# Designing a minibinder for an ArnR1-like winged helix protein

The target is an ArnR1-like winged helix-turn-helix domain-containing protein from unclassified Caudoviricetes.

Target sequence: MRISGVQRNILLILAACFVKGIRSIDSVSLRDAVEYKEKAKVDRANFRKSCLTLVDNGLIMRIDTGEEIQINITPEGYEKALELRETTK

Starting binder: SEEERELEELARAVDEFEREFRELEEKARRGEATDEDYDRAERRGEELFERFIELSKRSGAPIKEFLDGLWWEFFDATLKFRRLRRGR

Co-folded model of the target and the binder:
């Protein structure tokens, strides 16, 4: 499976949050973190599309709480993040 | 160096933001927080976010390592702020 740069950063950020005990992140905050890592603004439509692709692949979950979208990494997503971290050397 | 001075200034601003957030959290618990209180905190958070991005573009190790650590403190505060605002 091929992973875009934005998708890669989403997984890496969510995995880092998970290690810190942060299991769920609202989509606005996640996009902010991706922008920090990218050092640039990330288009909202592109970000949403990237998240939906990761959901379709079973790597994250998008949970609509009625007030916002919460994003969680799945076990498969966490394993993928570890693989991605190893290949960035 | 200039990056070190900017990092120290940003650290102080994050400390102030966290202090103001704790005060806002207390006001909210007492039912005294206003829409302007939340709007002001949001604007301050947005300003800090832009400073993080700008400094990150110019920083290498070891400044980058400290900046990333400070970012996680700021990010945690931002998550708490959004949860607080959502729950009102």

Every structure and binding outcome here is a computational prediction, and none has been measured.

## The two contact helices

We begin with K57->S/K64->E/L79->W/R82->N, and this binder is predicted to stick to the target far worse than the starting design. It has no reliable pose, so we can only ask what it gives up. On binder helix 3, R82 forms a salt bridge with target D32 and a hydrogen bond with target S29, while L79 rests on target I22. Asparagine cannot make that bridge, but any of the changes could be responsible.

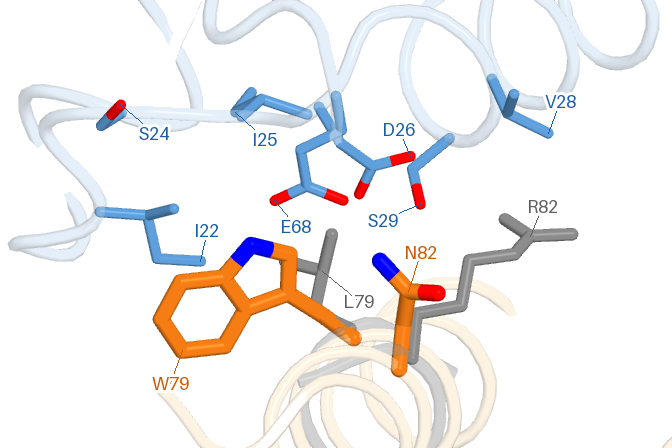
L79->W and R82->N laid onto the earlier pose near target I22 and S29, with old side chains gray, new ones orange and target residues blue. Dashes in these pictures mark polar contacts in a single prediction; only those that persist from model to model count as bonds in the text.

Next, I53->R/W71->F in the binder is expected to raise affinity greatly. On helix 2, I53 only grazes the target, whereas arginine reaches target E35, A40 and K41 and forms a salt bridge with E35, despite K41's positive charge nearby. Binder F71 keeps tryptophan's contacts with target A33 and Y36, and binder L67 now meets Y36 too. The bridge is an attractive explanation, though the changes come together. This becomes the running best.

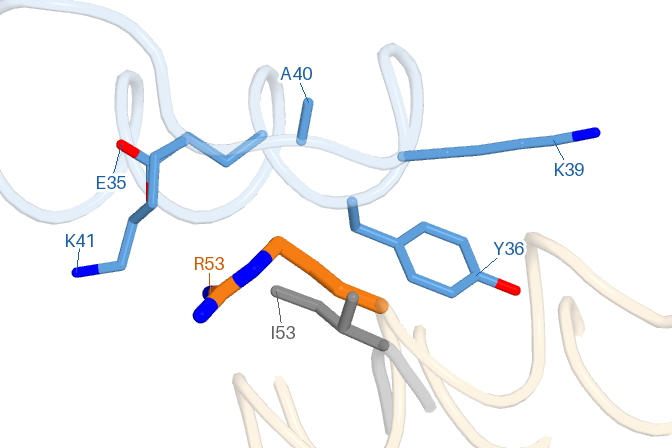
I53->R beside target E35, A40 and K41.

For R53->D/D68->M, the predicted consequence for complex formation is a large loss. No dependable pose emerges. Aspartate would face target E35 with the same charge, and methionine cannot reproduce the hydrogen bond from binder D68's side chain to target Y36.

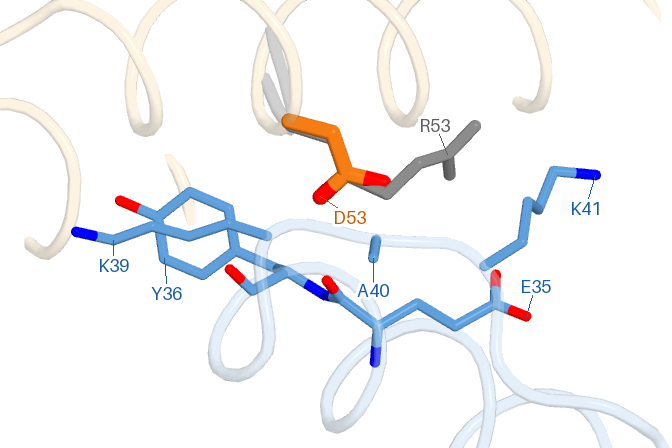
R53->D laid onto the earlier pose, near target E35 and K41.

The binder bearing R53->Y/R86->N is predicted to hold the target less well than the running best. Tyrosine lies against target K39, A40 and K41 and hydrogen-bonds to K41's backbone, but the bridge to E35 is gone. Binder N86 trades a salt bridge with target E68 for a hydrogen bond, and binder R82 loses its bridge to D32. A new bridge from binder E50 to K41 apparently cannot compensate.

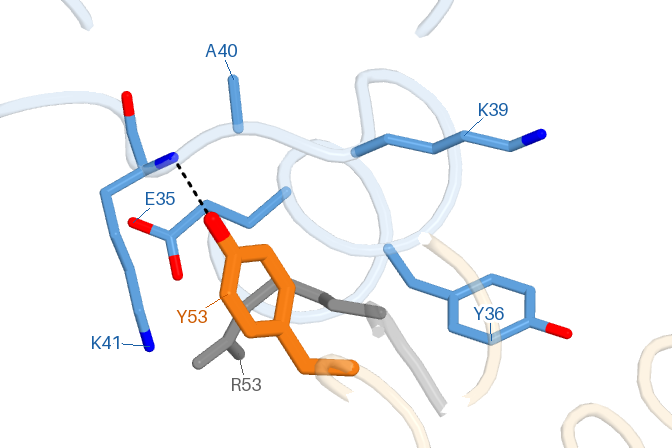
R53->Y with target K39, A40 and K41.

R53->W/K57->R is expected to lower affinity sharply. Tryptophan touches the same target residues as R53, and binder R57 still lies on target K39. Yet the bridges to target E35 and D32 disappear, which suggests that covering this surface is no substitute for pairing its charges.

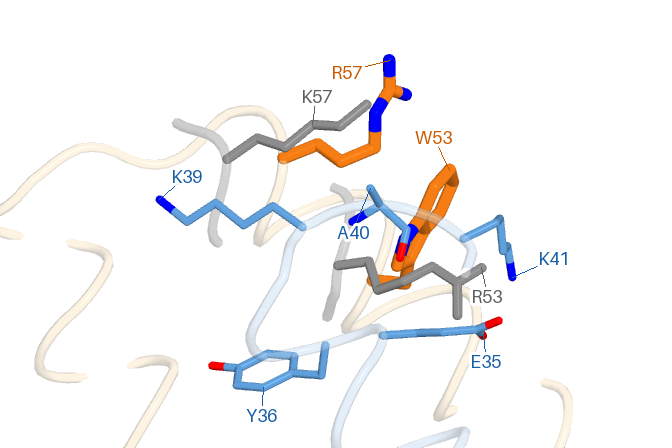
R53->W and K57->R around target E35, K39 and K41.

## Around the target's Y36

With F49->L/S56->A, the computed effect on complex formation is a gain. Leucine keeps phenylalanine's contact with target D32. Alanine touches target K39 as well as Y36, and its methyl group may suit the ring and lysine's hydrocarbon stem better than serine does, while also favoring a helix. Over on helix 3, binder F75 picks up target C17 and I25. We carry both changes forward.

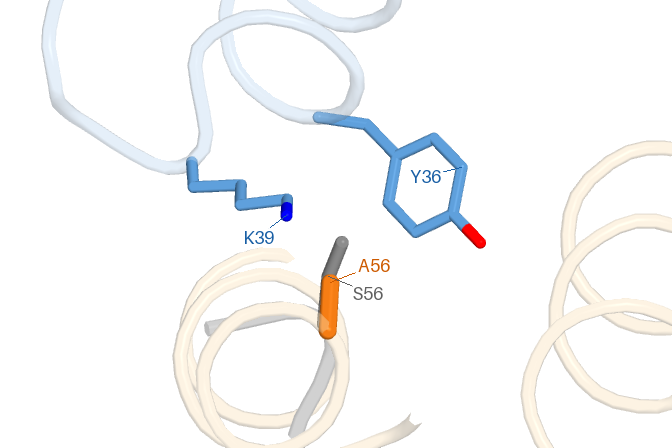
S56->A next to target Y36 and K39.

The binder with L49->A/K57->P is predicted to stick far worse than the running best. Alanine no longer holds contact with target D32. Proline still meets target K39, but it lacks the backbone hydrogen a helix needs. A distorted helix 2 could explain why binder R53 loses its packing against target E35, K39 and A40.

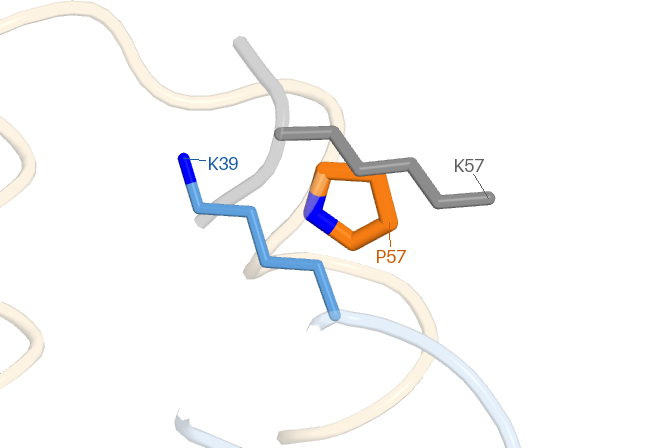
K57->P beside target K39.

L49->F/F52->Y/R53->E/W72->F is expected to reduce affinity greatly. The model cannot settle on a pose. Glutamate reverses the charge facing target E35, phenylalanine shrinks the ring lying on target A16, C17 and K20, and tyrosine adds a hydroxyl near target Y36. We cannot separate their effects.

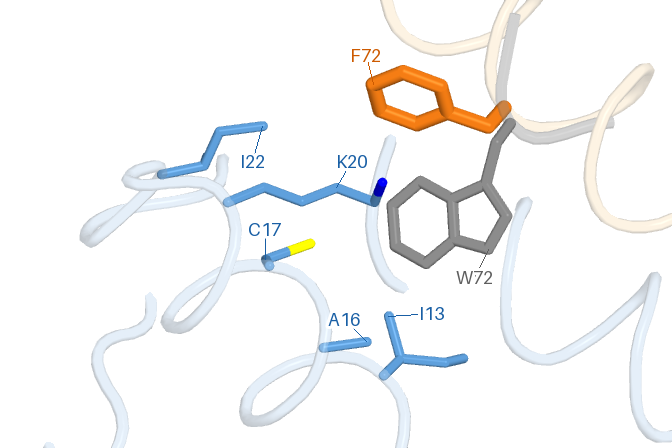
W72->F laid onto the earlier pose, near target A16, C17 and K20.

For R53->E/W72->Y, the modelled consequence is a large loss of binding. Here we have a pose to inspect. Binder E53 sits close to target E35, putting like charges where a salt bridge used to be. Binder Y72 keeps target A16 but lets go of C17 and K20. Both plausibly contribute.

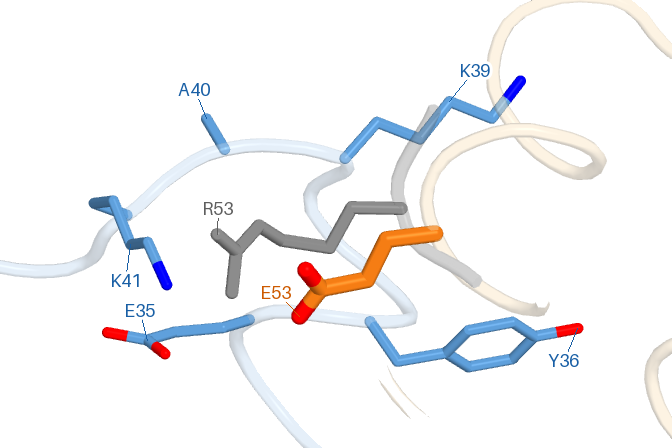
R53->E with target E35 and K41.

## The face of helix 3 and its neighbors

The binder bearing R53->W/L67->F/F75->L/R82->W is predicted to hold on far less well than the running best. Its placement is uncertain. Neither tryptophan can replace arginine's charge opposite target E35 or D32. The changes also put a bulkier residue by target Y36 and remove the F75 ring, which spans target C17, I25, S29 and A33.

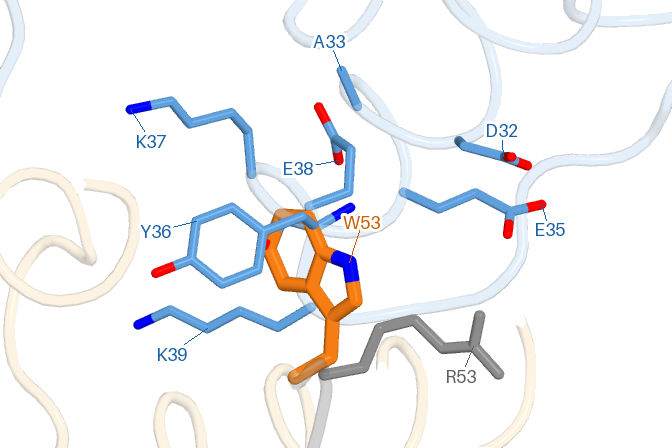
R53->W laid onto the earlier pose, near target E35, Y36 and K39.

L79->H/R86->K is expected to leave affinity about intact. Histidine keeps target I22 and adds I25. Lysine stays against target E68 without the salt bridge, and hydrogen-bonds to the backbone of target E67. These positions seem to allow some variety, and the running best stays as it is.

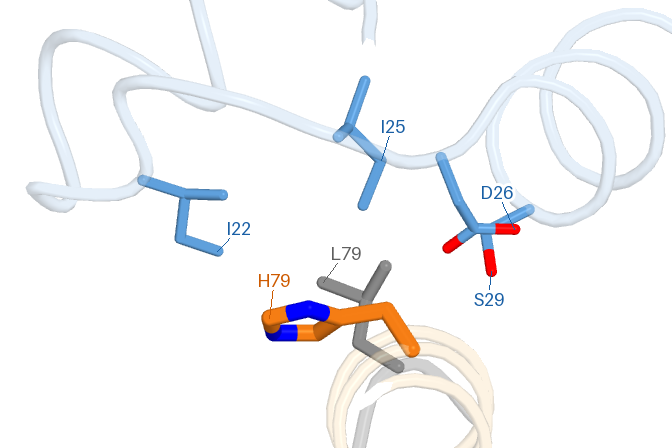
L79->H beside target I22 and I25.

With F71->I/L79->V, the forecast for complex formation is a large loss. There is no trustworthy pose. Isoleucine removes the flat ring lying against target A33 and Y36, and valine shortens the reach toward target I22. Both branch close to the backbone, which may also suit helix 3 less well.

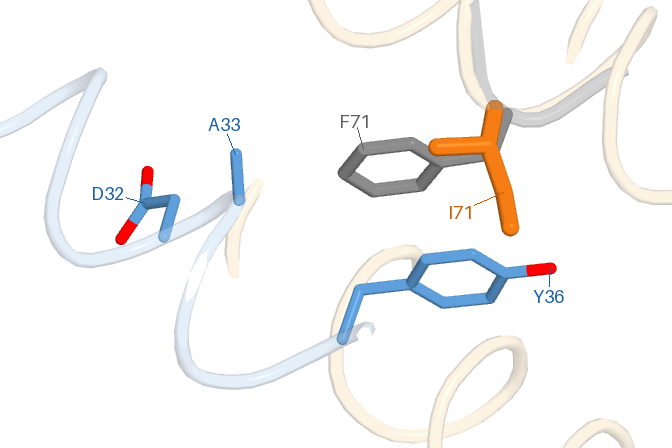
F71->I laid onto the earlier pose, near target A33 and Y36.

The binder carrying A56->D/F75->Y is predicted to stick far worse than the running best. Again the pose is unresolved. Aspartate would put a charge against the target's Y36 ring, and tyrosine would push a hydroxyl into the largely nonpolar patch around target C17, I25 and A33. Burying either group without a partner could be costly.

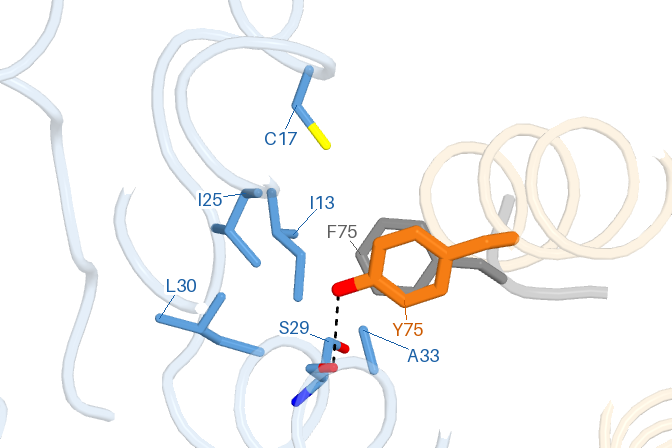
F75->Y among target C17, I25, S29 and A33.

R53->F/K57->R is expected to weaken binding greatly. No convincing complex forms in the model. Position 57 keeps its charge beside target K39, so the missing partner for target E35 is the likelier cause, although R57 is never tested alone.

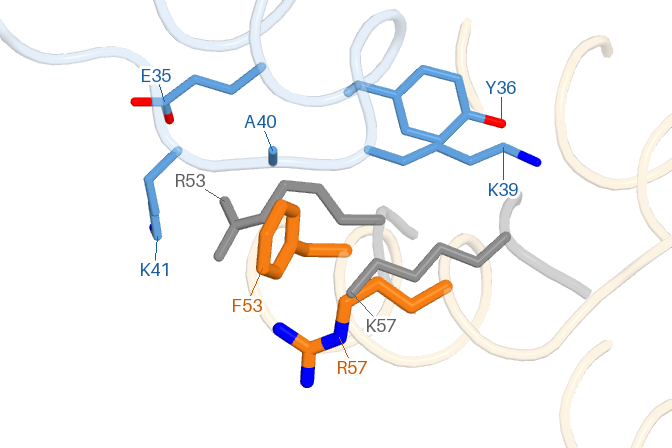
R53->F and K57->R near target E35, K39 and K41.

For R53->V/F71->V, the predicted consequence is a large loss of affinity. The binder cannot be placed with any certainty. Valine offers neither the length and charge that reach target E35 nor the broad ring that covers target A33 and Y36.

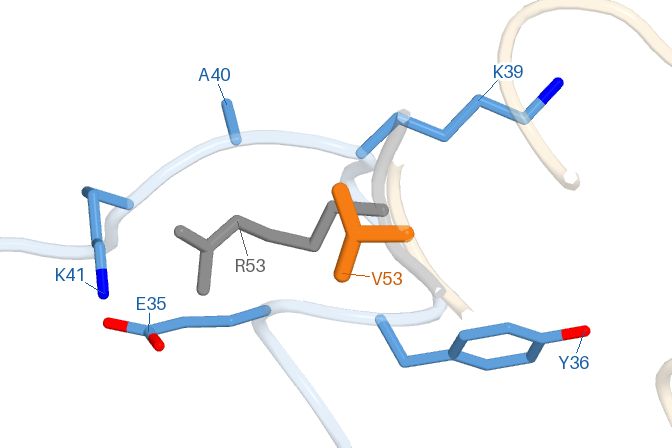
R53->V near target E35, A40 and K41.

## Beside the target's K20 and I22

The binder bearing D76->E/A77->V/T78->L/L79->I is predicted to stick better than the running best. Binder D76 has no lasting target contact, but glutamate, one carbon longer, forms a salt bridge with target K20. I79 keeps target I22, V77 makes no persistent contact, and L78 only brushes target D32. Some packing slips elsewhere, including binder F75 on target C17. The bridge is the most visible gain, though we cannot isolate it. The whole set goes forward.

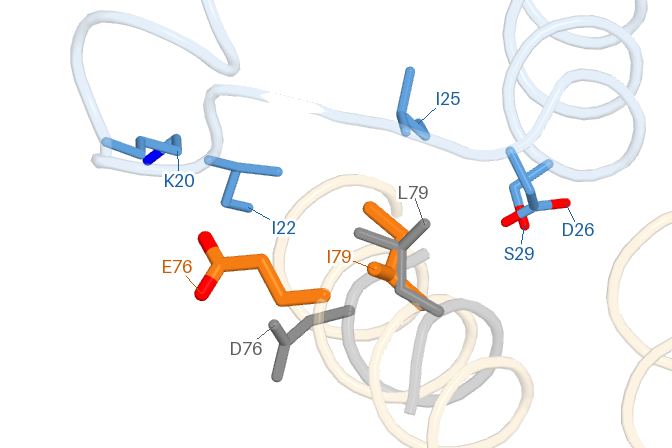
L79->I and D76->E beside target I22 and K20.

W72->M/R86->A is expected to leave affinity roughly unchanged. Methionine only skims target A16 and C17, and alanine gives up the bridge to target E68. Binder F75 regains C17, and binder R53 trades target A40 for Y36, but the contacts don't really explain this tolerance. We keep the running best.

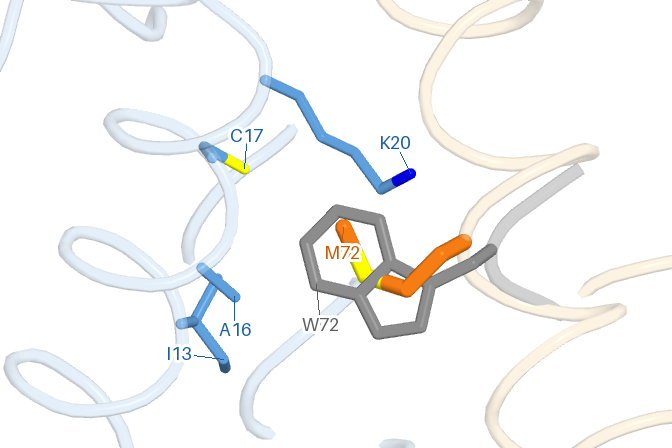
W72->M with target A16, C17 and K20.

With F52->H/F71->W/W72->Y/R86->H, the computed effect on complex formation is a large loss. Binder H52 and W71 still meet target Y36, but binder L67 loses it and binder A56 loses target K39. Y72 keeps only target A16, and H86 touches target E68 without a bridge. Since the previous design tolerates reduced contact at 72 and 86, disturbed packing around Y36 is a reasonable suspect.

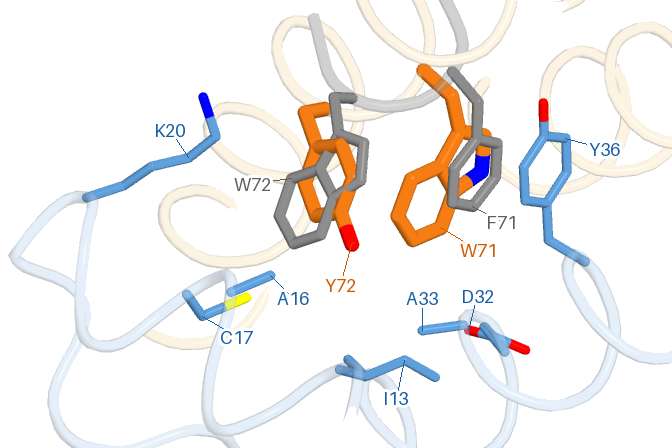
W72->Y and F71->W near target A16, K20, A33 and Y36.

## The whole interface

The best design overall combines I53->R/W71->F, F49->L/S56->A and D76->E/A77->V/T78->L/L79->I. It is predicted to bind far better than the start, with a confidently modelled interface.

Its sequence: SEEERELEELARAVDEFEREFRELEEKARRGEATDEDYDRAERRGEELLERFRELAKRSGAPIKEFLDGLFWEFFEVLIKFRRLRRGR

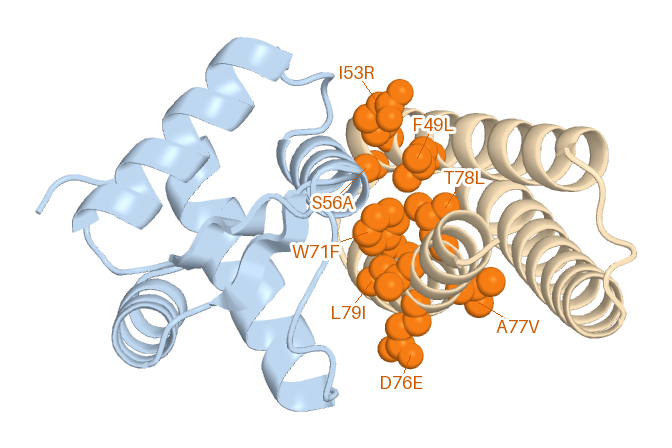
The final complex, with the target pale blue, the binder pale orange and side chains that differ from the start as orange spheres.

So what does this target want? The predictions favor a nonpolar center on binder helices 2 and 3. Binder F52, L67, F71 and a small A56 gather around target Y36, with D68 hydrogen-bonding to it. F75 covers target S29 and A33, while medium-sized L49 and I79 meet target D32 and I22.

Around that center, they favor long side chains with complementary charges: binder R53 for target E35, R82 for target D32 and E76 for target K20. Every design that replaces R53 fares worse, although each also carries another change. Binder R86 appears more negotiable, and position 72 accepts methionine in one design, while designs with phenylalanine or tyrosine there do poorly.

With the same caution about combined changes, the predictions argue against acidic or uncharged residues at 53, aspartate at 56, proline within helix 2, small branched residues at 71 and a hydroxyl on the ring at 75.